The target is the type-1 glutamine amidotransferase domain of glutamine-hydrolyzing GMP synthase from Francisella tularensis subsp. tularensis.

Target sequence: KILILDFGSQYTQLIARRVREVGVFCEIFPHDVAADFIKNYQAKGIILSGGPESVYDSDVKAPEIVFELGVPVLGICYGMQTMVMQHGGEVKGADQSEFGKAIINILNSTNNIFSNMEHEQLVWMSHSDKVTQTGEHFEIIASSTNAPVAAVAHKNKPFFGVQFHPETTHTENGKQIIENFVVNICGCDTL

Starting 64-residue minibinder: MTAKEILKMLMDKVLATGETDGYRMMNIFEALLKEYQDENPDLSDDDHDEYYNGAMDAIYELRQ

The predicted pose of the binder on its target:
Amino acid sequence: KILILDFGSQYTQLIARRVREVGVFCEIFPHDVAADFIKNYQAKGIILSGGPESVYDSDVKAPEIVFELGVPVLGICYGMQTMVMQHGGEVKGADQSEFGKAIINILNSTNNIFSNMEHEQLVWMSHSDKVTQTGEHFEIIASSTNAPVAAVAHKNKPFFGVQFHPETTHTENGKQIIENFVVNICGCDTL
Amino acid sequence: MTAKEILKMLMDKVLATGETDGYRMMNIFEALLKEYQDENPDLSDDDHDEYYNGAMDAIYELRQ
Repeated sequence: KILILDFGSQYTQLIARRVREVGVFCEIFPHDVAADFIKNYQAKGIILSGGPESVYDSDVKAPEIVFELGVPVLGICYGMQTMVMQHGGEVKGADQSEFGKAIINILNSTNNIFSNMEHEQLVWMSHSDKVTQTGEHFEIIASSTNAPVAAVAHKNKPFFGVQFHPETTHTENGKQIIENFVVNICGCDTL
Repeated sequence: MTAKEILKMLMDKVLATGETDGYRMMNIFEALLKEYQDENPDLSDDDHDEYYNGAMDAIYELRQ
């Protein structure tokens, strides 16, 4: 089963729908649930949702236990930003928000969330902040003109992040990205 | 009301705010949808994608 931690966006419900459409069981809980609950949940993977808040103006963070369990983690939009900051990277507000269609270039598709995908992907962006430095622990695995850090992978752990929204139908192959994470990386059973 | 009629009503409210930034317009839409769902607990969850996809399309077209 997949644990989805909700940072306060209606996009979180779309994430759950996409995971369930793959045939994988998931549940949504608030981002601030107790660490013992997260540990005892025994998820095969954790998804950190997007949120309407800016990491620039907010101290809302993923519980540190998320990164200590040894399970894969996927951060989406705000979830990627806070995960990167919690590992020593930088996020900054942009002069203008990004909303709409964008082309990303996949820089690394080997055994990650982009496995079996074409180099260029049409994705849906909806964010005001951008990751500006990935820090020591994350590498860039996809890039776009307006979001040079469009996706990241941790160098040594199964932690991934995307700036775009794979849960929307406007991200052309978003279902493949979600399936790569929950089935291939997390090893979830499909029912 | 149909899901399309609800979508149009909520988008009319977004447009009435005068906001022109797509990201901010989408945030306003999300808040209005949540408020509407809270006031209408019998609203089907099956239409959630239609509200979001429709709002994304409408806001994107206004910017282009």

The site on the target spans a helical stretch (Gln10, Tyr11, Gln13, Leu14, Arg17, Arg18, Arg20), strands (Phe99 to Lys101, Trp124, Ser126, His127) and loops that include Ser9, Ser97, Ser128 and Thr168 to His170. The binder faces it mainly with helices 2 and 3.

All structures are modelled, and every binding outcome is a prediction drawn from them, not a measurement. Each mutant is made from and compared with the reference, the best binder so far.

## Mutant 1: Asp21Asn + Tyr23Ile

Binder loop residue Asp21 hydrogen-bonds to target Ser97, and Tyr23, in helix 2, rests against target Ser97 and Ser126 to Ser128. Versus the reference, this mutant is predicted to bind about equally well. Asn21 keeps the bond, while Ile23 trades target Ser97 and Ser128 for Phe99, suggesting that neither the charge nor the ring is essential. The starting design remains the reference.

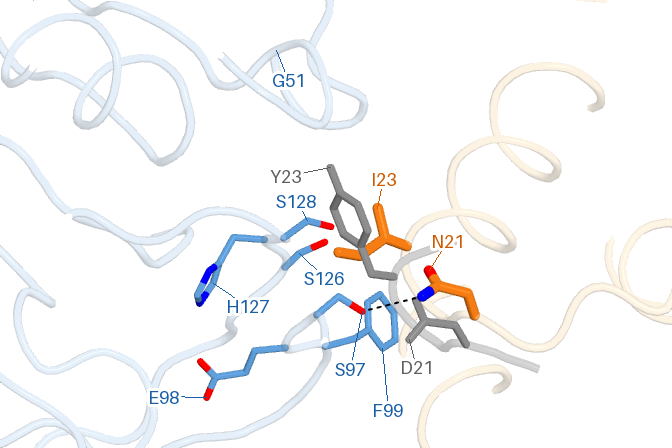
Tyr23Ile and Asp21Asn near target Ser97, Phe99 and His127, with old side chains gray, new ones orange and target residues blue. These views use one predicted model apiece and draw its polar contacts as dashes; the text follows the consensus of the predictions, so the two can differ.

## Mutant 2: Gly22Asn + Asn53Tyr + Met56Phe

Gly22, in binder helix 2, grazes target Phe99. In helix 3, Asn53 hydrogen-bonds to target Thr169 and touches His170, while Met56 lies among target Tyr11, Trp124, Thr168 and His170. Predicted recognition of the target is far poorer. The mutant cannot be placed reliably; three larger side chains may crowd the interface, but none can be blamed alone.

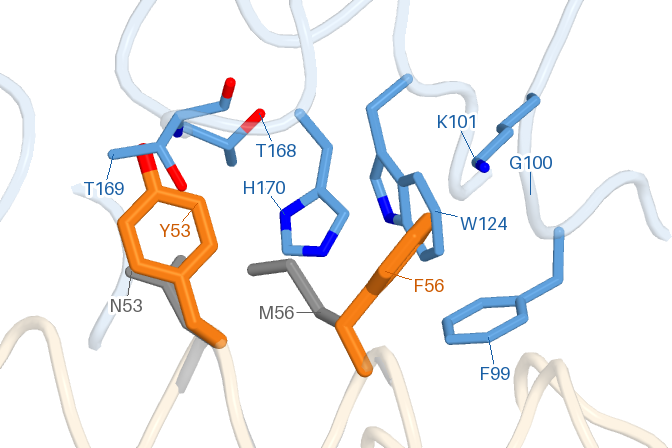
Met56Phe and Asn53Tyr, overlaid on the reference pose, beside target Trp124, Thr169 and His170.

## Mutant 3: Glu30Gln + Asp45Glu

Glu30, in binder helix 2, contacts target Gln10 and Tyr11; Asp45, in helix 3, makes a backbone hydrogen bond to target Arg17. Computed binding is essentially unchanged, and the reference stays. Gln30 retains only the Gln10 contact and Glu45 preserves the backbone bond, so these conservative changes seem tolerated.

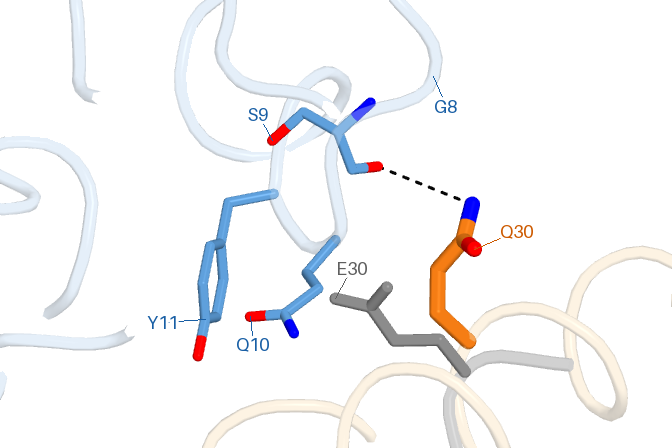
Glu30Gln beside target Ser9, Gln10 and Tyr11.

## Mutant 4: Tyr52Met

Tyr52, in binder helix 3, sits against target Gln10, Tyr11 and Leu14. Versus the reference, this mutant is predicted to be a far stronger binder. Met52 touches the same residues, but binder Glu30 now hydrogen-bonds to target Ser9 and the Gln10 backbone, and binder Leu33 reaches Gln10. Binder Asn53 loses its bond to target Thr169. The slimmer, flexible methionine probably lets helix 2 settle against the target. This mutant becomes the reference.

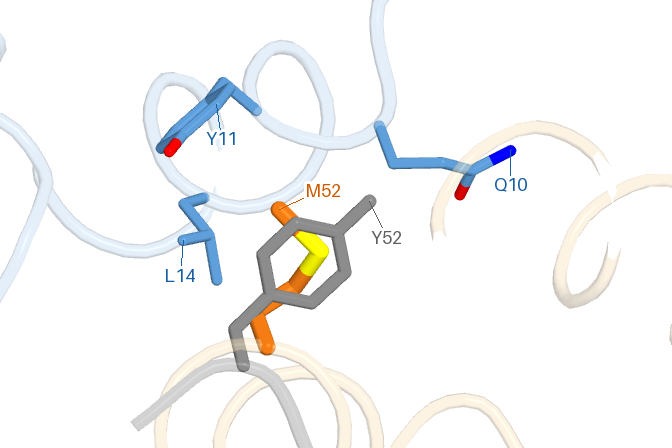
Tyr52Met beside target Gln10, Tyr11 and Leu14.

## Mutant 5: Glu30Met + Met52Phe

Binder Glu30 bonds to target Ser9 and Gln10, while Met52 meets target Gln10, Tyr11 and Leu14. In this mutant, predicted recognition is poorer. Both new side chains keep the packing, but Met30 lacks the hydrogen bonds and binder Leu33 leaves target Gln10. Lost polarity, the return of a ring at 52, or both may be responsible.

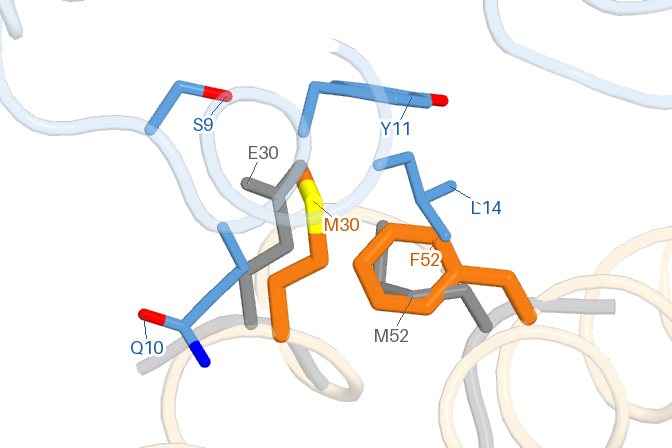
Met52Phe and Glu30Met with target Ser9, Gln10, Tyr11 and Leu14.

## Mutant 6: Tyr23Phe + Met56Val

Binder Tyr23 covers target Ser97 and Ser126 to Ser128, and Met56 spans target Tyr11, Trp124, Thr168 and His170. Computed binding is weakened relative to the reference. Phe23 keeps the tyrosine's contacts, whereas Val56 no longer reaches Tyr11 or Thr168. The short, branched valine is the likelier cause, although it is not tested alone.

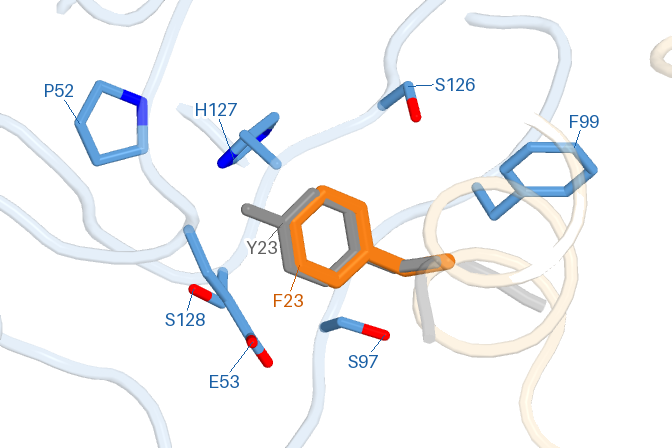
Tyr23Phe near target Ser97, Ser126, His127 and Ser128.

## Mutant 7: Asp21Tyr + Gly22Trp + Lys34Asn

Binder Asp21 bonds to target Ser97; in helix 2, Gly22 and Lys34 skim target Phe99 and Gln10, respectively. Versus the reference, this mutant is expected to bind far more weakly. No dependable binding arrangement emerges. Adjacent bulky rings may not fit where the loop meets helix 2, but there are no contacts to confirm this.

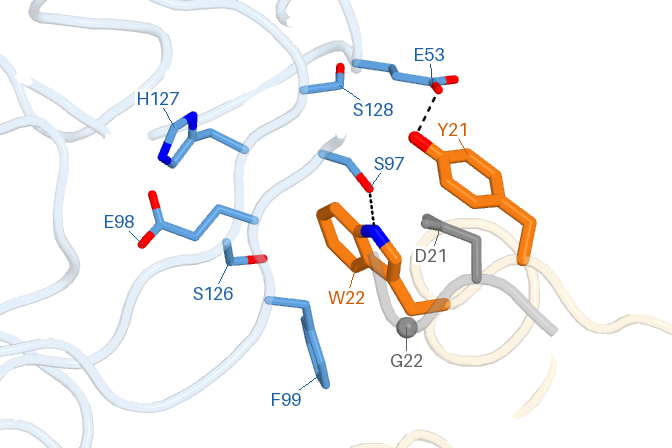
Gly22Trp and Asp21Tyr near target Ser97, Glu98 and Phe99.

## Mutant 8: Gln37Asn

Gln37, in binder helix 2, only brushes target Gln10 and Gln13. With asparagine here, predicted recognition is poorer. Asn37 brushes Gln10 alone, binder Glu30 loses its bond to target Ser9, and binder His48 and Asp49 leave target Leu14. Shortening this marginal residue seems to shift the wider interface, at a cost that new bonds from binder Asn53 to target Thr169 do not offset.

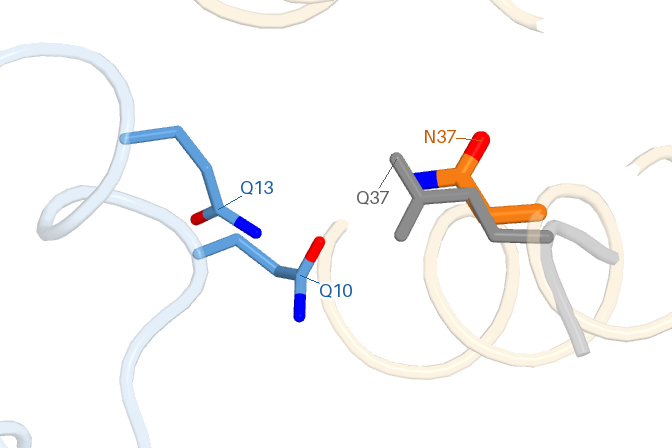
Gln37Asn beside target Gln10 and Gln13.

## Mutant 9: Glu30Lys

Binder Glu30 hydrogen-bonds to target Ser9 and the Gln10 backbone. Computed binding is weakened relative to the reference. Lys30 still lies against target Gln10 and Tyr11 but forms neither bond, although binder Asn27 gains one to target Glu53. The position probably needs a hydrogen-bond acceptor, which the lysine side chain lacks.

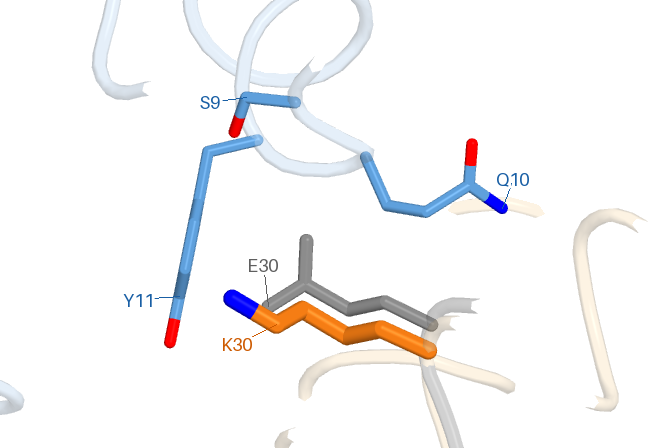
Glu30Lys beside target Ser9, Gln10 and Tyr11.

## Mutant 10: Met26Leu + Asp49Glu + Tyr60Phe

Met26, in binder helix 2, touches target Phe99. In helix 3, Asp49 forms salt bridges with target Arg17 and Arg18, and Tyr60 lies over target Gly100, Lys101 and Trp124. Versus the reference, this mutant is predicted to be a far weaker binder. These contacts persist, but Leu26 also meets target Gln10 and Tyr11, while binder Glu30 loses its hydrogen bonds. The branched leucine may displace Glu30, though the three changes cannot be separated here.

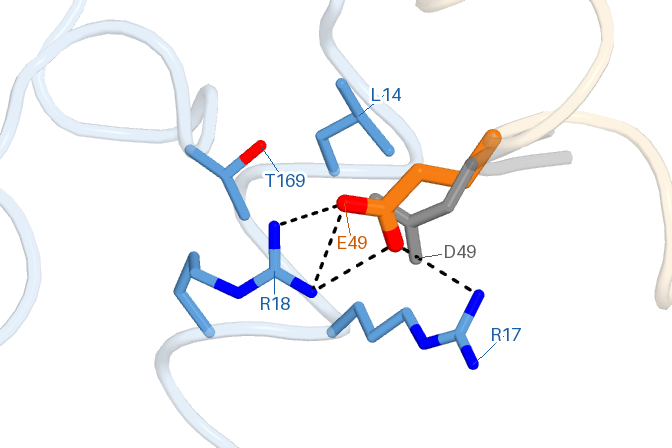
Asp49Glu with target Leu14, Arg17 and Arg18.

## Mutant 11: Asp21Thr + Met26Phe + Met56Asn

Binder Asp21 bonds to target Ser97, Met26 contacts target Phe99, and Met56 fills the space around target Tyr11 and Trp124. Predicted recognition is far poorer. Thr21 loses the bond, and Phe26 reaches target Tyr11 as binder Glu30 leaves it. Asn56 hydrogen-bonds to Tyr11 but gives up target Thr168. A short polar group in this largely aromatic setting plausibly adds to the other disturbances.

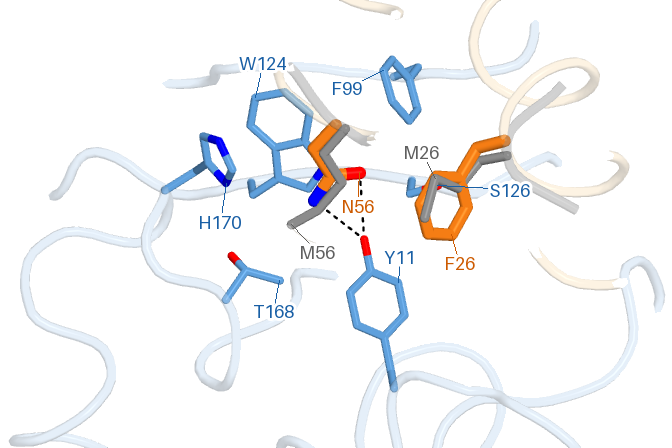
Met56Asn and Met26Phe among target Tyr11, Phe99, Trp124 and His170.

## Mutant 12: Glu30Arg + Tyr60Ala + Arg63Thr

Binder Glu30 bonds to target Ser9 and Gln10, Tyr60 covers target Gly100, Lys101 and Trp124, and Arg63, late in helix 3, grazes target Phe99. Computed binding is weakened relative to the reference. Arg30 loses the bonds, as lysine does, Ala60 scarcely reaches the target, and Thr63 makes no lasting contact. Lost bonding and lost packing probably both contribute.

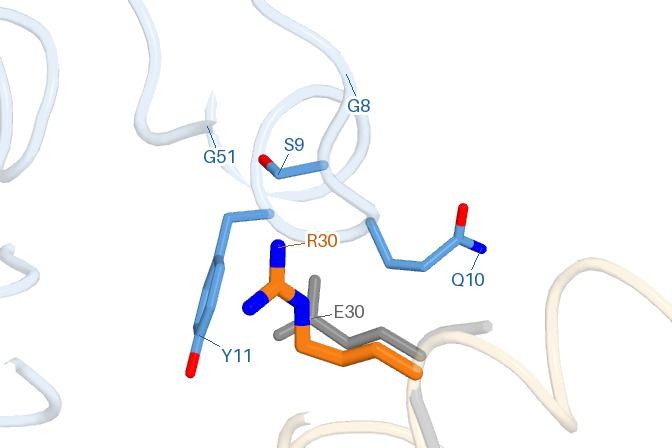
Glu30Arg beside target Ser9, Gln10 and Tyr11.

## Mutant 13: Glu30Gln + Asp45Glu + Asp49Glu

Binder Glu30 bonds to target Ser9 and Gln10, the Asp45 backbone bonds to target Arg17, and Asp49 pairs with target Arg17 and Arg18. Versus the reference, this mutant is predicted to be the stronger binder. Gln30 keeps the hydrogen bonds, Glu45 has no stable contact, and Glu49 retains the salt bridges while also lying along Arg17, despite nearing target Glu21.

The longer reach of Glu49 may help, since the other two changes are neutral in mutant 3. However, that mutant carries Tyr52, and Glu49 also appears in the much poorer mutant 10, so any benefit may depend on context. All three changes enter the reference.

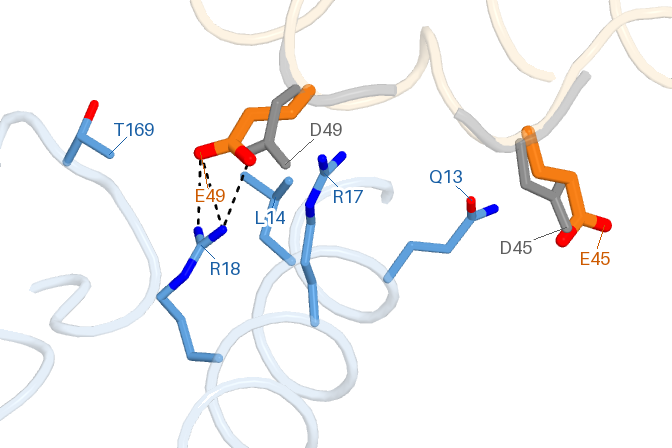
Asp49Glu and Asp45Glu near target Leu14, Arg17 and Arg18.

## Mutant 14: Tyr60Met + Arg63Gln

Binder Tyr60 rests on target Gly100, Lys101 and Trp124, while Arg63 now has no persistent partner. In this mutant, predicted recognition is better. Met60 keeps Lys101 and Trp124, and Gln63 leans on target Phe99 and hydrogen-bonds to its backbone. Farther away, binder Gln37 bonds to target Gln13, and binder Glu45 pairs with target Arg20. A better-seated end of helix 3 may explain the gain, though neither change is isolated. Both are carried forward.

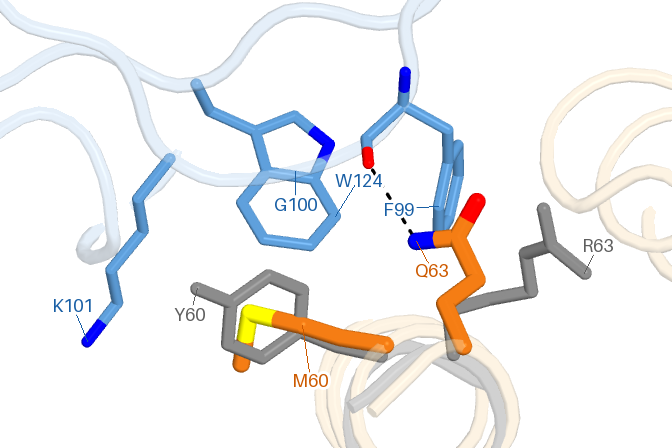
Tyr60Met and Arg63Gln with target Phe99, Gly100, Lys101 and Trp124.

## Mutant 15: His48Ser

His48, in binder helix 3, hydrogen-bonds to target Gln10 and Gln13 and presses against the latter. Computed binding is weakened relative to the reference. Ser48 holds no contact, and binder Gln37 also loses its bond to Gln13. Serine is polar but probably too short to bridge these glutamines.

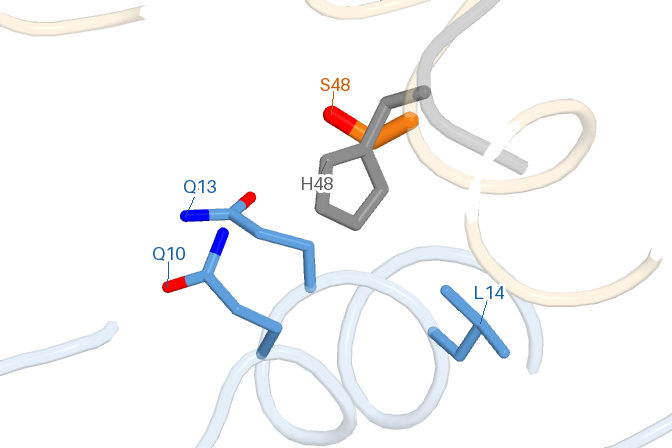
His48Ser near target Gln10, Gln13 and Leu14.

## Final design and target preferences

The best design is mutant 14, which carries Glu30Gln + Asp45Glu + Asp49Glu + Tyr52Met + Tyr60Met + Arg63Gln. Its interface is modelled with confidence, and its predicted binding is far better than that of the starting design.

Final sequence: MTAKEILKMLMDKVLATGETDGYRMMNIFQALLKEYQDENPDLSEDDHEEYMNGAMDAIMELQQ

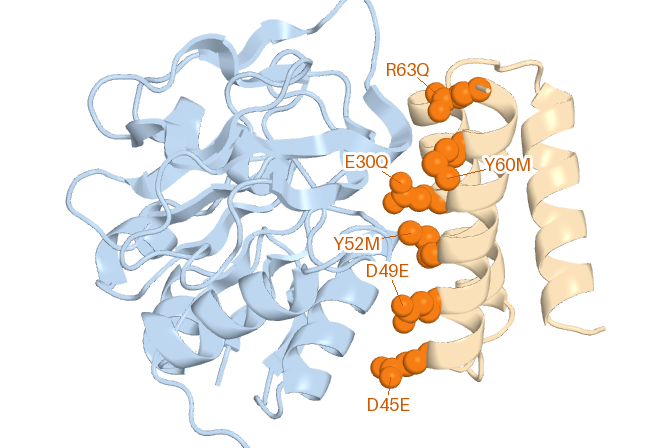
The final complex, with the target pale blue, the binder pale orange and side chains that differ from the start as orange spheres.

The predictions favor flexible, nonpolar side chains at the center of binder helix 3: Met52 against target Gln10, Tyr11 and Leu14, the clearest single gain, and Met56 against target Trp124 and His170. Nearby, they favor an acceptor at binder position 30, glutamine or glutamate, for target Ser9 and the Gln10 backbone. Binder Gln37 and His48 supply polar groups long enough to reach the target's glutamines.

On evidence from combined changes, the predictions also favor glutamates at binder positions 45 and 49 facing the target's arginines, and Met26, Met60 and Gln63 along the target's Phe99 and Trp124 surface. Binder positions 21 and 23 tolerate some variation, with the bond to target Ser97 and the nearby packing preserved.

They disfavor basic residues at binder position 30, tyrosine at 52, and shorter side chains at 37 or 48. Less certainly, they argue against methionine at 30, phenylalanine at 52, added bulk at 21, 22 or 53, and replacing Met26 or Met56.